Student: The target is a GmrSD restriction endonuclease N-terminal domain-containing protein from Acidithiobacillus: MQENNDLRHPYRLMPDSKLSVKTSPRTLNELHDGAVAFRQNPARLMQMYPWADRFVCGMPLAPWQRPVVWNNDMQSRFIDALWACVDTGSYMVNEWVNFTGHGQETCYLSDVVIDGQQRLTSIERYFNDEIPATAIDGRLLLFSEITEVDRRFFKNRPFPRASIITNDEQILRDAYDMRAFGGVRHTEDQRAVPTIGGDYS

The starting minibinder has 74 residues: MTKKEILQVAKEVFKEFNQDEESVKKALKSLENGEDSEYLFLFKMAILMVHFDLQIEGVDLSKEELIEIIKEEL

Folding the sequences together gives this model.
């Protein structure tokens, strides 16, 4: 909630963000657990999120989000980037939850993934043995084909989670558009050239 | 890595997304205008992939810097 300024005593000269974004340290372990949970019992998640047609790593996607467009090779190259420990960014989730129907079903947009669909899909598919990564000798190996020590190293890799908390769909759509390339476009009569939303998702 | 080599990595990824030079110009126009389009969406996803590919090669280049290099070539 934005605080109103007292015009008699102005102490705020800079804009407030309409979004309160938090980042928490996470590892790929949590995404592994989510992928396994969905694989073992998808009906439970579908019942909990009846508004969602798609999931990634056990988290729901909004119906207005674009499709997966990275092919198998691109997804594997992203897994290689995770192994190489380059800057792979964070993903973003709406950590707002509300319930309907005797407390068994969430309301629309509860827990929805806002950013990271392509990267999270790649991670899920690797954990599900659907795409390989490149071993040190150049072989393409599935997650099940590497050693248990290597699997443990991969799952312990940091992959931070950003979060917002809102029940406002327009705020979520704006956040989805904005994450890649900057802020919200001005639309006033004398506005400057608008900043461009979203350079990835 | 040279600027020419960086552009070659980008061109190969754009080809995987079926984005020729004209499609990239349309995407950049949409980006400047703040307009959503399929060209812009595919361009953003390609840029993200190029960014990871370059980092694997040890190139410390932001997505914004990469976009500027591409604009200058066009």

Where do they meet?

Tutor: The binder's third helix lies across target Val69, Trp70, Met74, Phe78 and Ala81, with Arg66, Arg77 and Phe181 also at the site. Every structure and binding effect here, however plausible, is computed rather than measured.

Student: The first candidate has binder mutations Leu48→Ile and Glu57→Lys. Leu48 rests on target Trp70, while Glu57 has no lasting contact.

Tutor: Computed binding goes down sharply. Ile48 still meets Trp70 and Lys57 makes no stable contact, so the contacts offer no explanation.

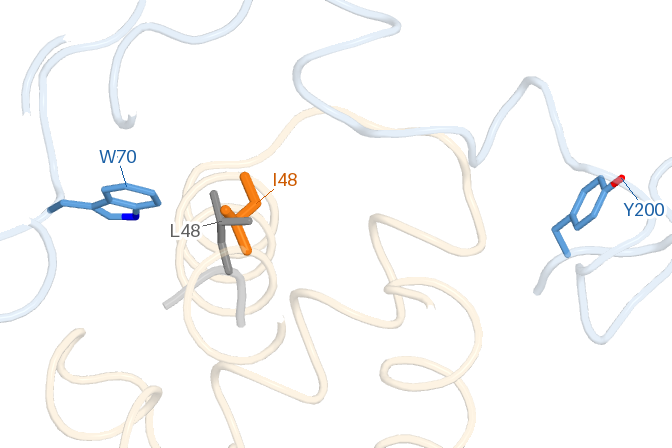
Leu48→Ile near target Trp70 and Tyr200, with the old side chain gray, the new one orange and target residues blue. Here and below, any dashes link polar atoms that lie close in one sampled model; the text goes by what most predictions agree on, which may be fewer bonds.

Student: What about Phe52→Ile? That ring touches target Trp70, Phe78, Ala81, Thr88 and Arg119.

Tutor: It is expected to hurt. Ile52 keeps only Trp70 and Phe78, and the binder shifts. The smaller side chain probably underfills this pocket.

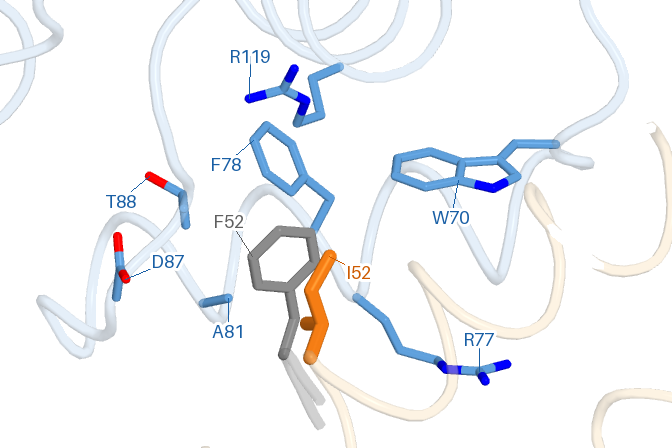
Phe52→Ile among target Trp70, Phe78, Ala81, Thr88 and Arg119.

Student: Suppose Phe52→Ile comes with Glu32→Ser, at a position with no regular target contact.

Tutor: Predicted affinity is much lower than the starting design's. The same pocket contacts vanish. Ser32 seems to add a cost, though it doesn't engage the target either.

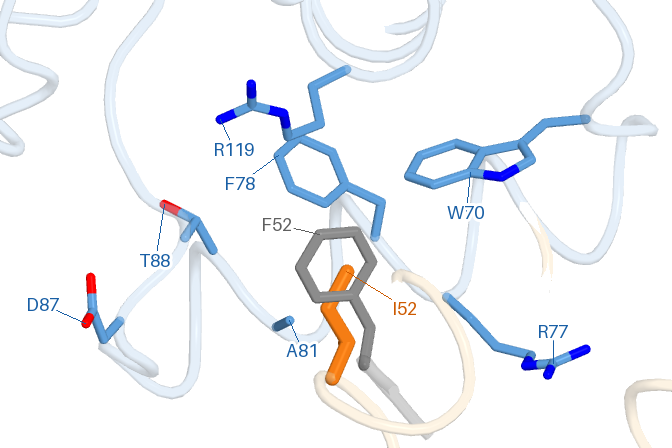
Phe52→Ile beside target Trp70, Phe78 and Arg119.

Student: And Leu48→Ile alone, against target Trp70?

Tutor: That is computed to be strongly unfavorable. The Trp70 contact survives, but binder Ile56 loses target Asp80. Isoleucine branches nearer the backbone, which may disturb how this helix sits.

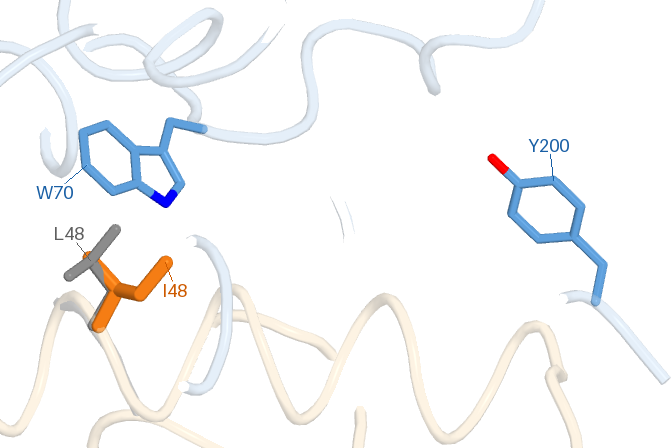
Leu48→Ile with target Trp70 and Tyr200.

Student: Next come Phe17→Met and Lys44→Gly. Phe17 touches target Val69, Trp70 and Met74; Lys44 lies against Ala180 and Phe181.

Tutor: Computed binding goes up, making this the running best. Met17 keeps Val69 and Met74, while Gly44 just grazes Phe181 and Gly182. The binder shifts: its Asp36 and Phe41 reach Phe181, and Asp36 trades a salt bridge with Arg66 for one with Arg185. Removing lysine may make room, but neither mutation can be credited separately.

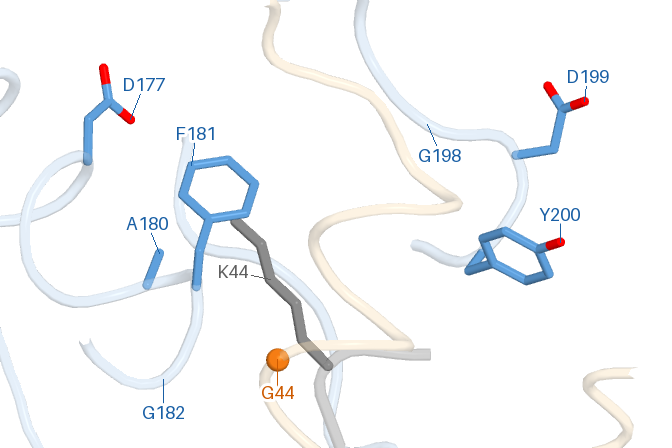
Lys44→Gly near target Ala180, Phe181 and Gly182.

Student: How does Leu48→Ile, beside target Trp70, fare on this new background?

Tutor: It is expected to hurt badly. No reliable bound arrangement emerges, suggesting that leucine's shape matters with these neighbors too.

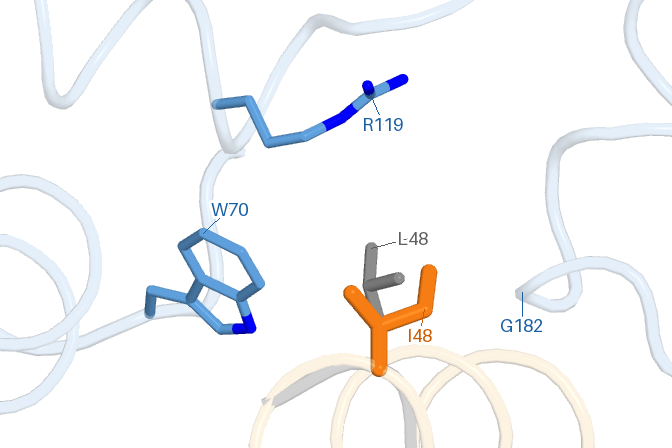
Leu48→Ile overlaid on the earlier design's pose, with target Trp70, Arg119 and Gly182.

Student: Consider Asp36→Val with Gln55→Asp. Asp36 pairs with target Arg185, touches Phe181, hydrogen-bonds to Thr195 and sits near like-charged Asp177. Gln55 touches Val86 and hydrogen-bonds to Asp87's backbone.

Tutor: Predicted affinity is far lower, and the binder's placement is uncertain. Valine cannot form a salt bridge, and Asp55 might repel Asp87; either could contribute.

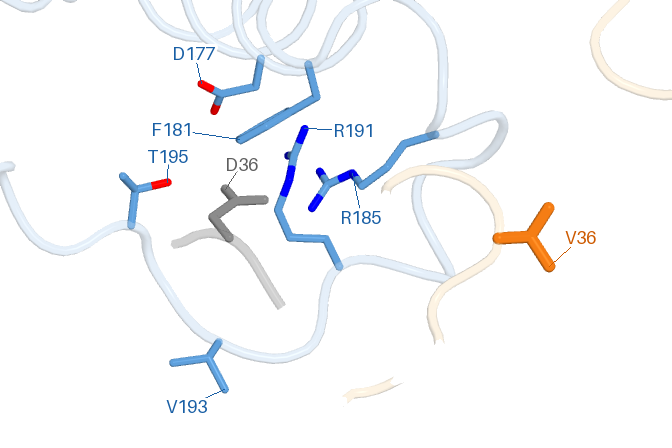
Asp36→Val overlaid on the earlier design's pose, near target Asp177, Phe181, Arg185 and Thr195.

Student: What of Phe41→Asp, where the ring covers target Arg66, Val69 and Phe181?

Tutor: Computed binding goes down steeply. Asp41 gains a salt bridge with Arg66 but loses Val69. A charge pair apparently cannot replace broad nonpolar packing here.

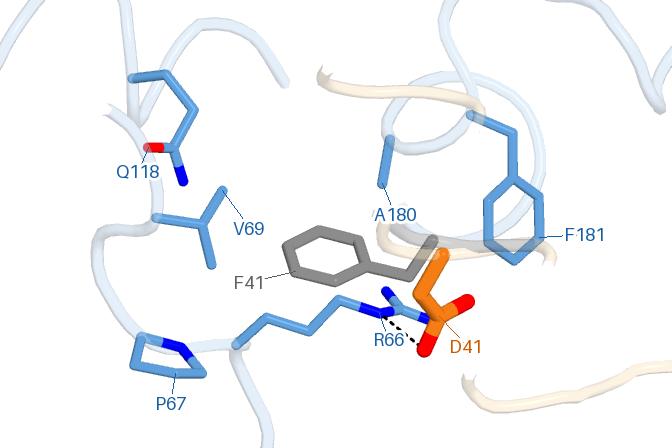
Phe41→Asp near target Arg66, Val69 and Phe181.

Student: Ile56 sits against target Asp80 and Ala81. What does Ile56→Gln do?

Tutor: It is computed to be very unfavorable, with no dependable docking. A long side chain ending in a polar amide may suit the surface around Ala81 poorly.

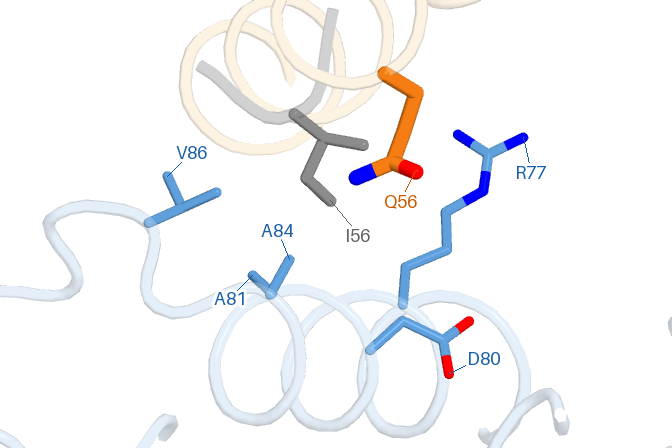
Ile56→Gln by target Asp80, Ala81 and Ala84.

Student: And Gln55→Ala, at the residue touching target Val86 and bonding to Asp87's backbone?

Tutor: Predicted affinity is about unchanged, so the running best stands. Ala55 keeps Val86 without the hydrogen bond, which therefore seems dispensable.

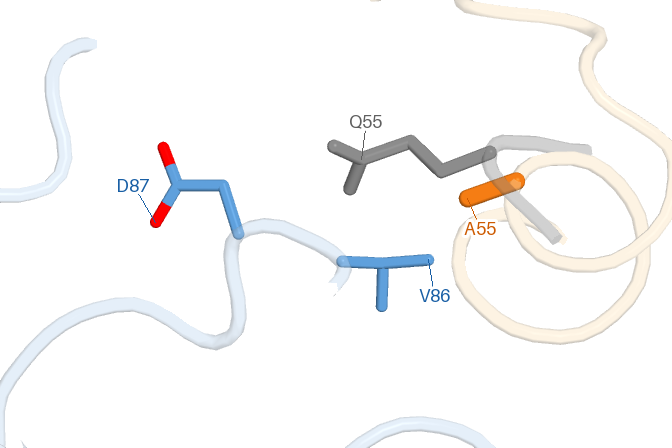
Gln55→Ala beside target Val86 and Asp87.

Student: Asp53 forms a salt bridge with target Arg77. What happens with Asp53→Gly?

Tutor: Computed binding drops a long way, and the model cannot place the binder with confidence. Glycine removes the charge and may also loosen the helix.

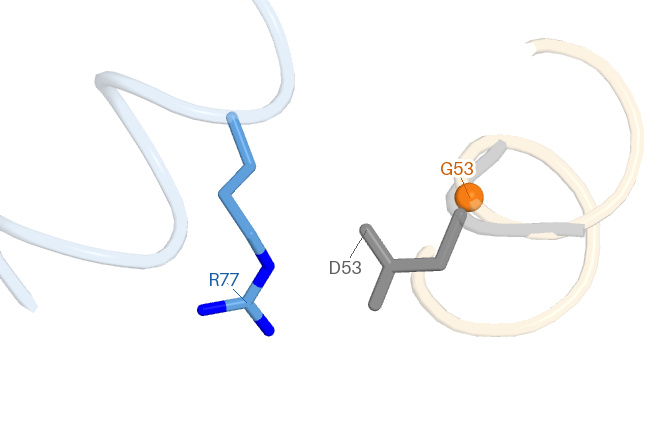
Asp53→Gly overlaid on the earlier design's pose, with target Arg77.

Student: Take Ile56→Thr with Ile67→Val. Ile56 contacts target Asp80 and Ala81, and Ile67 contacts Val184.

Tutor: Computed binding holds roughly level, and neither is kept. Thr56 only brushes Ala81 and Val86, while Val67 retains Val184. Threonine's compact, isoleucine-like branching may be tolerated where glutamine is not.

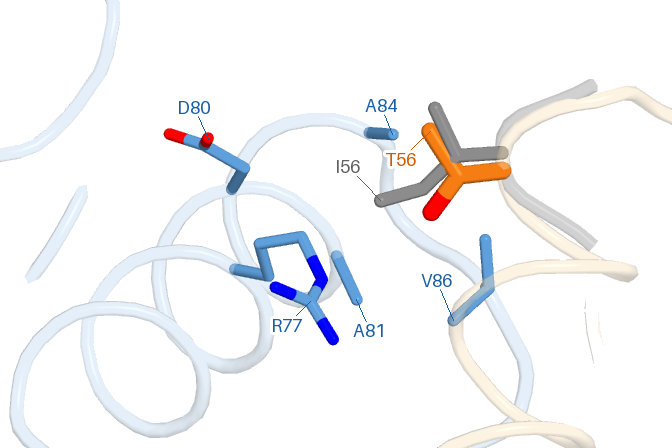
Ile56→Thr near target Asp80, Ala81 and Val86.

Student: What about Met45→Glu? Met45 touches target Val69, Gln118 and Phe181, with a backbone hydrogen bond to Trp70.

Tutor: It is expected to help, and joins the running best. Glu45 keeps all of those except Phe181. Its carboxylate may suit polar Gln118, but no new contact accounts for the gain.

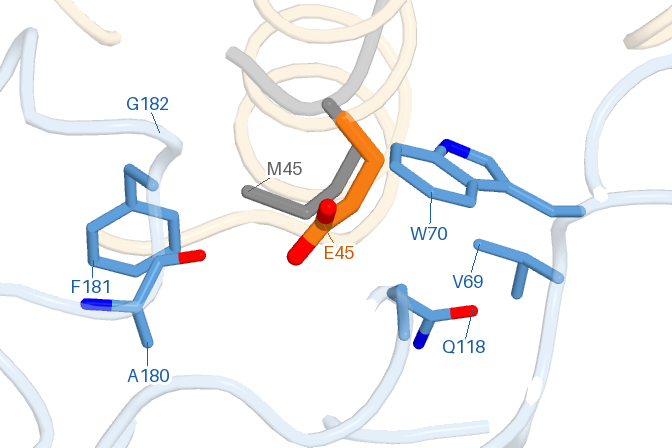
Met45→Glu among target Val69, Trp70, Gln118 and Phe181.

Student: Now Phe41→Leu and Gly44→Ser. Phe41 lies on target Arg66 and Val69, and Gly44 skims Phe181.

Tutor: Predicted affinity is much lower. Leu41 touches Arg66 and Phe181 but not Val69, and Ser44 hydrogen-bonds to Ala180's backbone. Lost ring packing or crowding at position 44 could outweigh that bond.

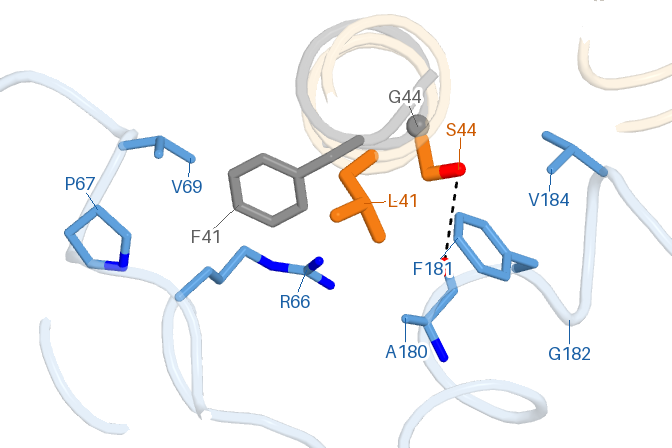
Phe41→Leu and Gly44→Ser near target Arg66, Val69, Ala180 and Phe181.

Student: How about Ile56→Met, against target Asp80 and Ala81, with Glu57→Lys, which starts without a lasting contact?

Tutor: The pair is computed to be favorable, and both enter the running best. Met56 keeps those contacts and reaches Ala84, though binder Phe52 loses Ala81. Longer nonpolar reach is a plausible reason, but Lys57, despite making no stable contact, may contribute.

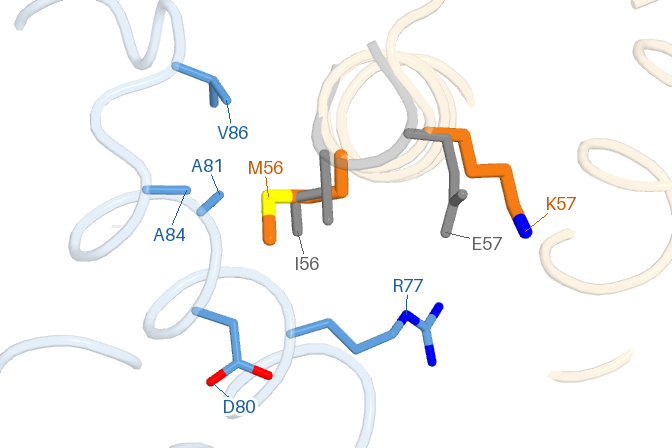
Ile56→Met and Glu57→Lys with target Asp80, Ala81 and Ala84.

Student: And Ser37→Ala with Phe41→Leu? Ser37 hardly reaches target Arg66, while Phe41 covers Arg66, Val69 and Phe181.

Tutor: Computed binding goes down. The binder moves, with Ala37 on Ile196 and Leu41 on Arg66 and Tyr200, and its Asp36 loses the Arg185 salt bridge. Again, removing the ring may be costly.

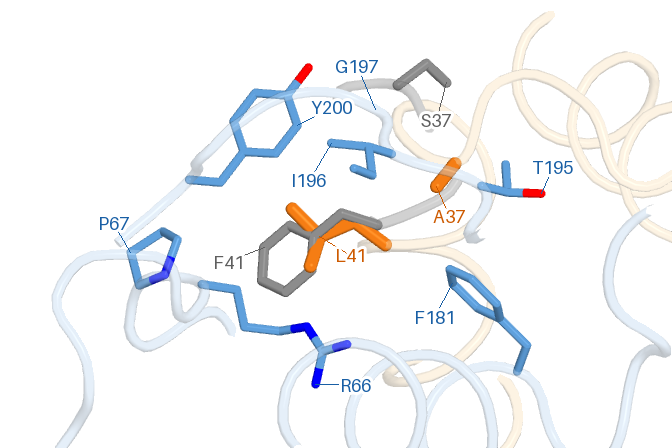
Phe41→Leu and Ser37→Ala near target Arg66, Phe181, Ile196 and Tyr200.

Student: What if Leu48→Ile and Phe52→Ile come together? Leu48 now touches target Trp70, Arg119 and Gly182; Phe52 touches Trp70, Phe78, Thr88 and Arg119.

Tutor: Predicted affinity is about the same, so the running best stays. Ile48 keeps only Trp70, and Ile52 only Phe78. The binder resettles, its Met56 reaching Val86 and its Asp36 switching to Arg66. That may compensate, so the earlier penalties seem to depend on context.

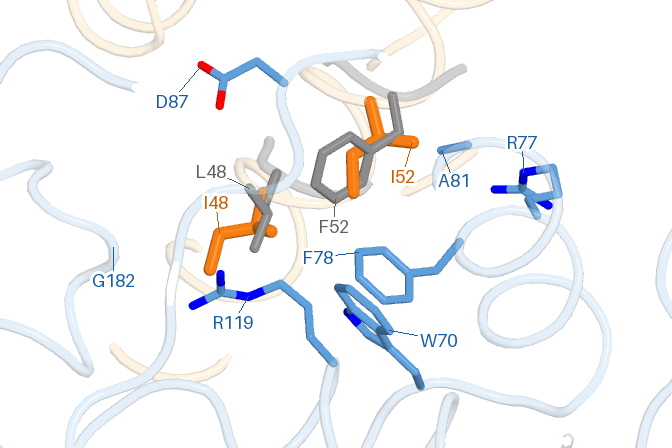
Phe52→Ile and Leu48→Ile near target Trp70, Phe78 and Arg119.

Student: Then Leu31→Ile with Phe52→Trp? Leu31 rests on target Val184, and Phe52 occupies that same pocket.

Tutor: They are expected to hurt greatly. Ile31 loses Val184. Trp52 keeps the pocket contacts and hydrogen-bonds to Asp87's backbone, but binder Leu48 loses Trp70 and Arg119. The bigger ring may crowd its neighbor, though Ile31 could share responsibility.

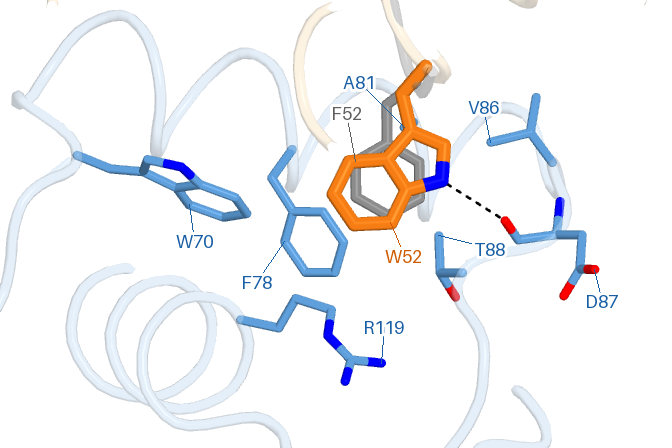
Phe52→Trp among target Trp70, Phe78, Asp87, Thr88 and Arg119.

Student: Which design comes out best overall?

Tutor: The one carrying Phe17→Met, Lys44→Gly, Met45→Glu, Ile56→Met and Glu57→Lys. Its modelled interface is confident, and its predicted affinity is much higher than at the start.

Its sequence is: MTKKEILQVAKEVFKEMNQDEESVKKALKSLENGEDSEYLFLFGEAILMVHFDLQMKGVDLSKEELIEIIKEEL

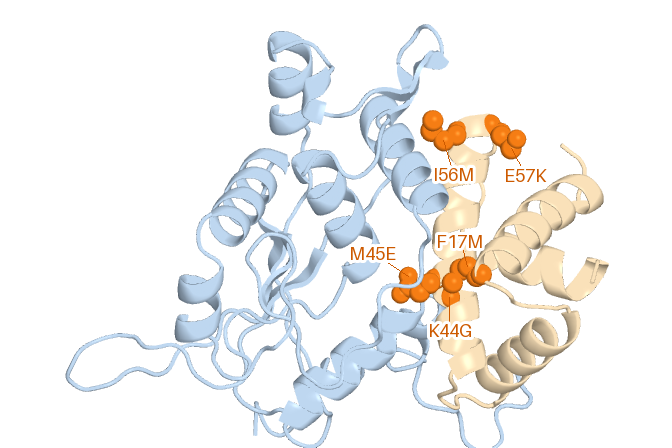
The final complex, target pale blue and binder pale orange, with side chains that differ from the start as orange spheres.

Student: So what does this target want from a binder?

Tutor: The predictions favor a helix with well-fitted nonpolar side chains: Leu48 on target Trp70, Phe52 between Trp70, Phe78 and Arg119, and Phe41 over Arg66, Val69 and Phe181. They favor acidic Asp53 facing target Arg77 and Glu45 near Gln118, and probably Asp36 by Arg185. Gly44 with Met17, and Met56 with Lys57, are supported only as pairs. Binder position 55 can do without its hydrogen bond.

They argue against removing the ring at 41, glycine at 53, glutamine at 56, and isoleucine singly at 48 or 52, although the double swap is tolerated in the final background. A new salt bridge or hydrogen bond is not expected to pay when it comes with lost packing.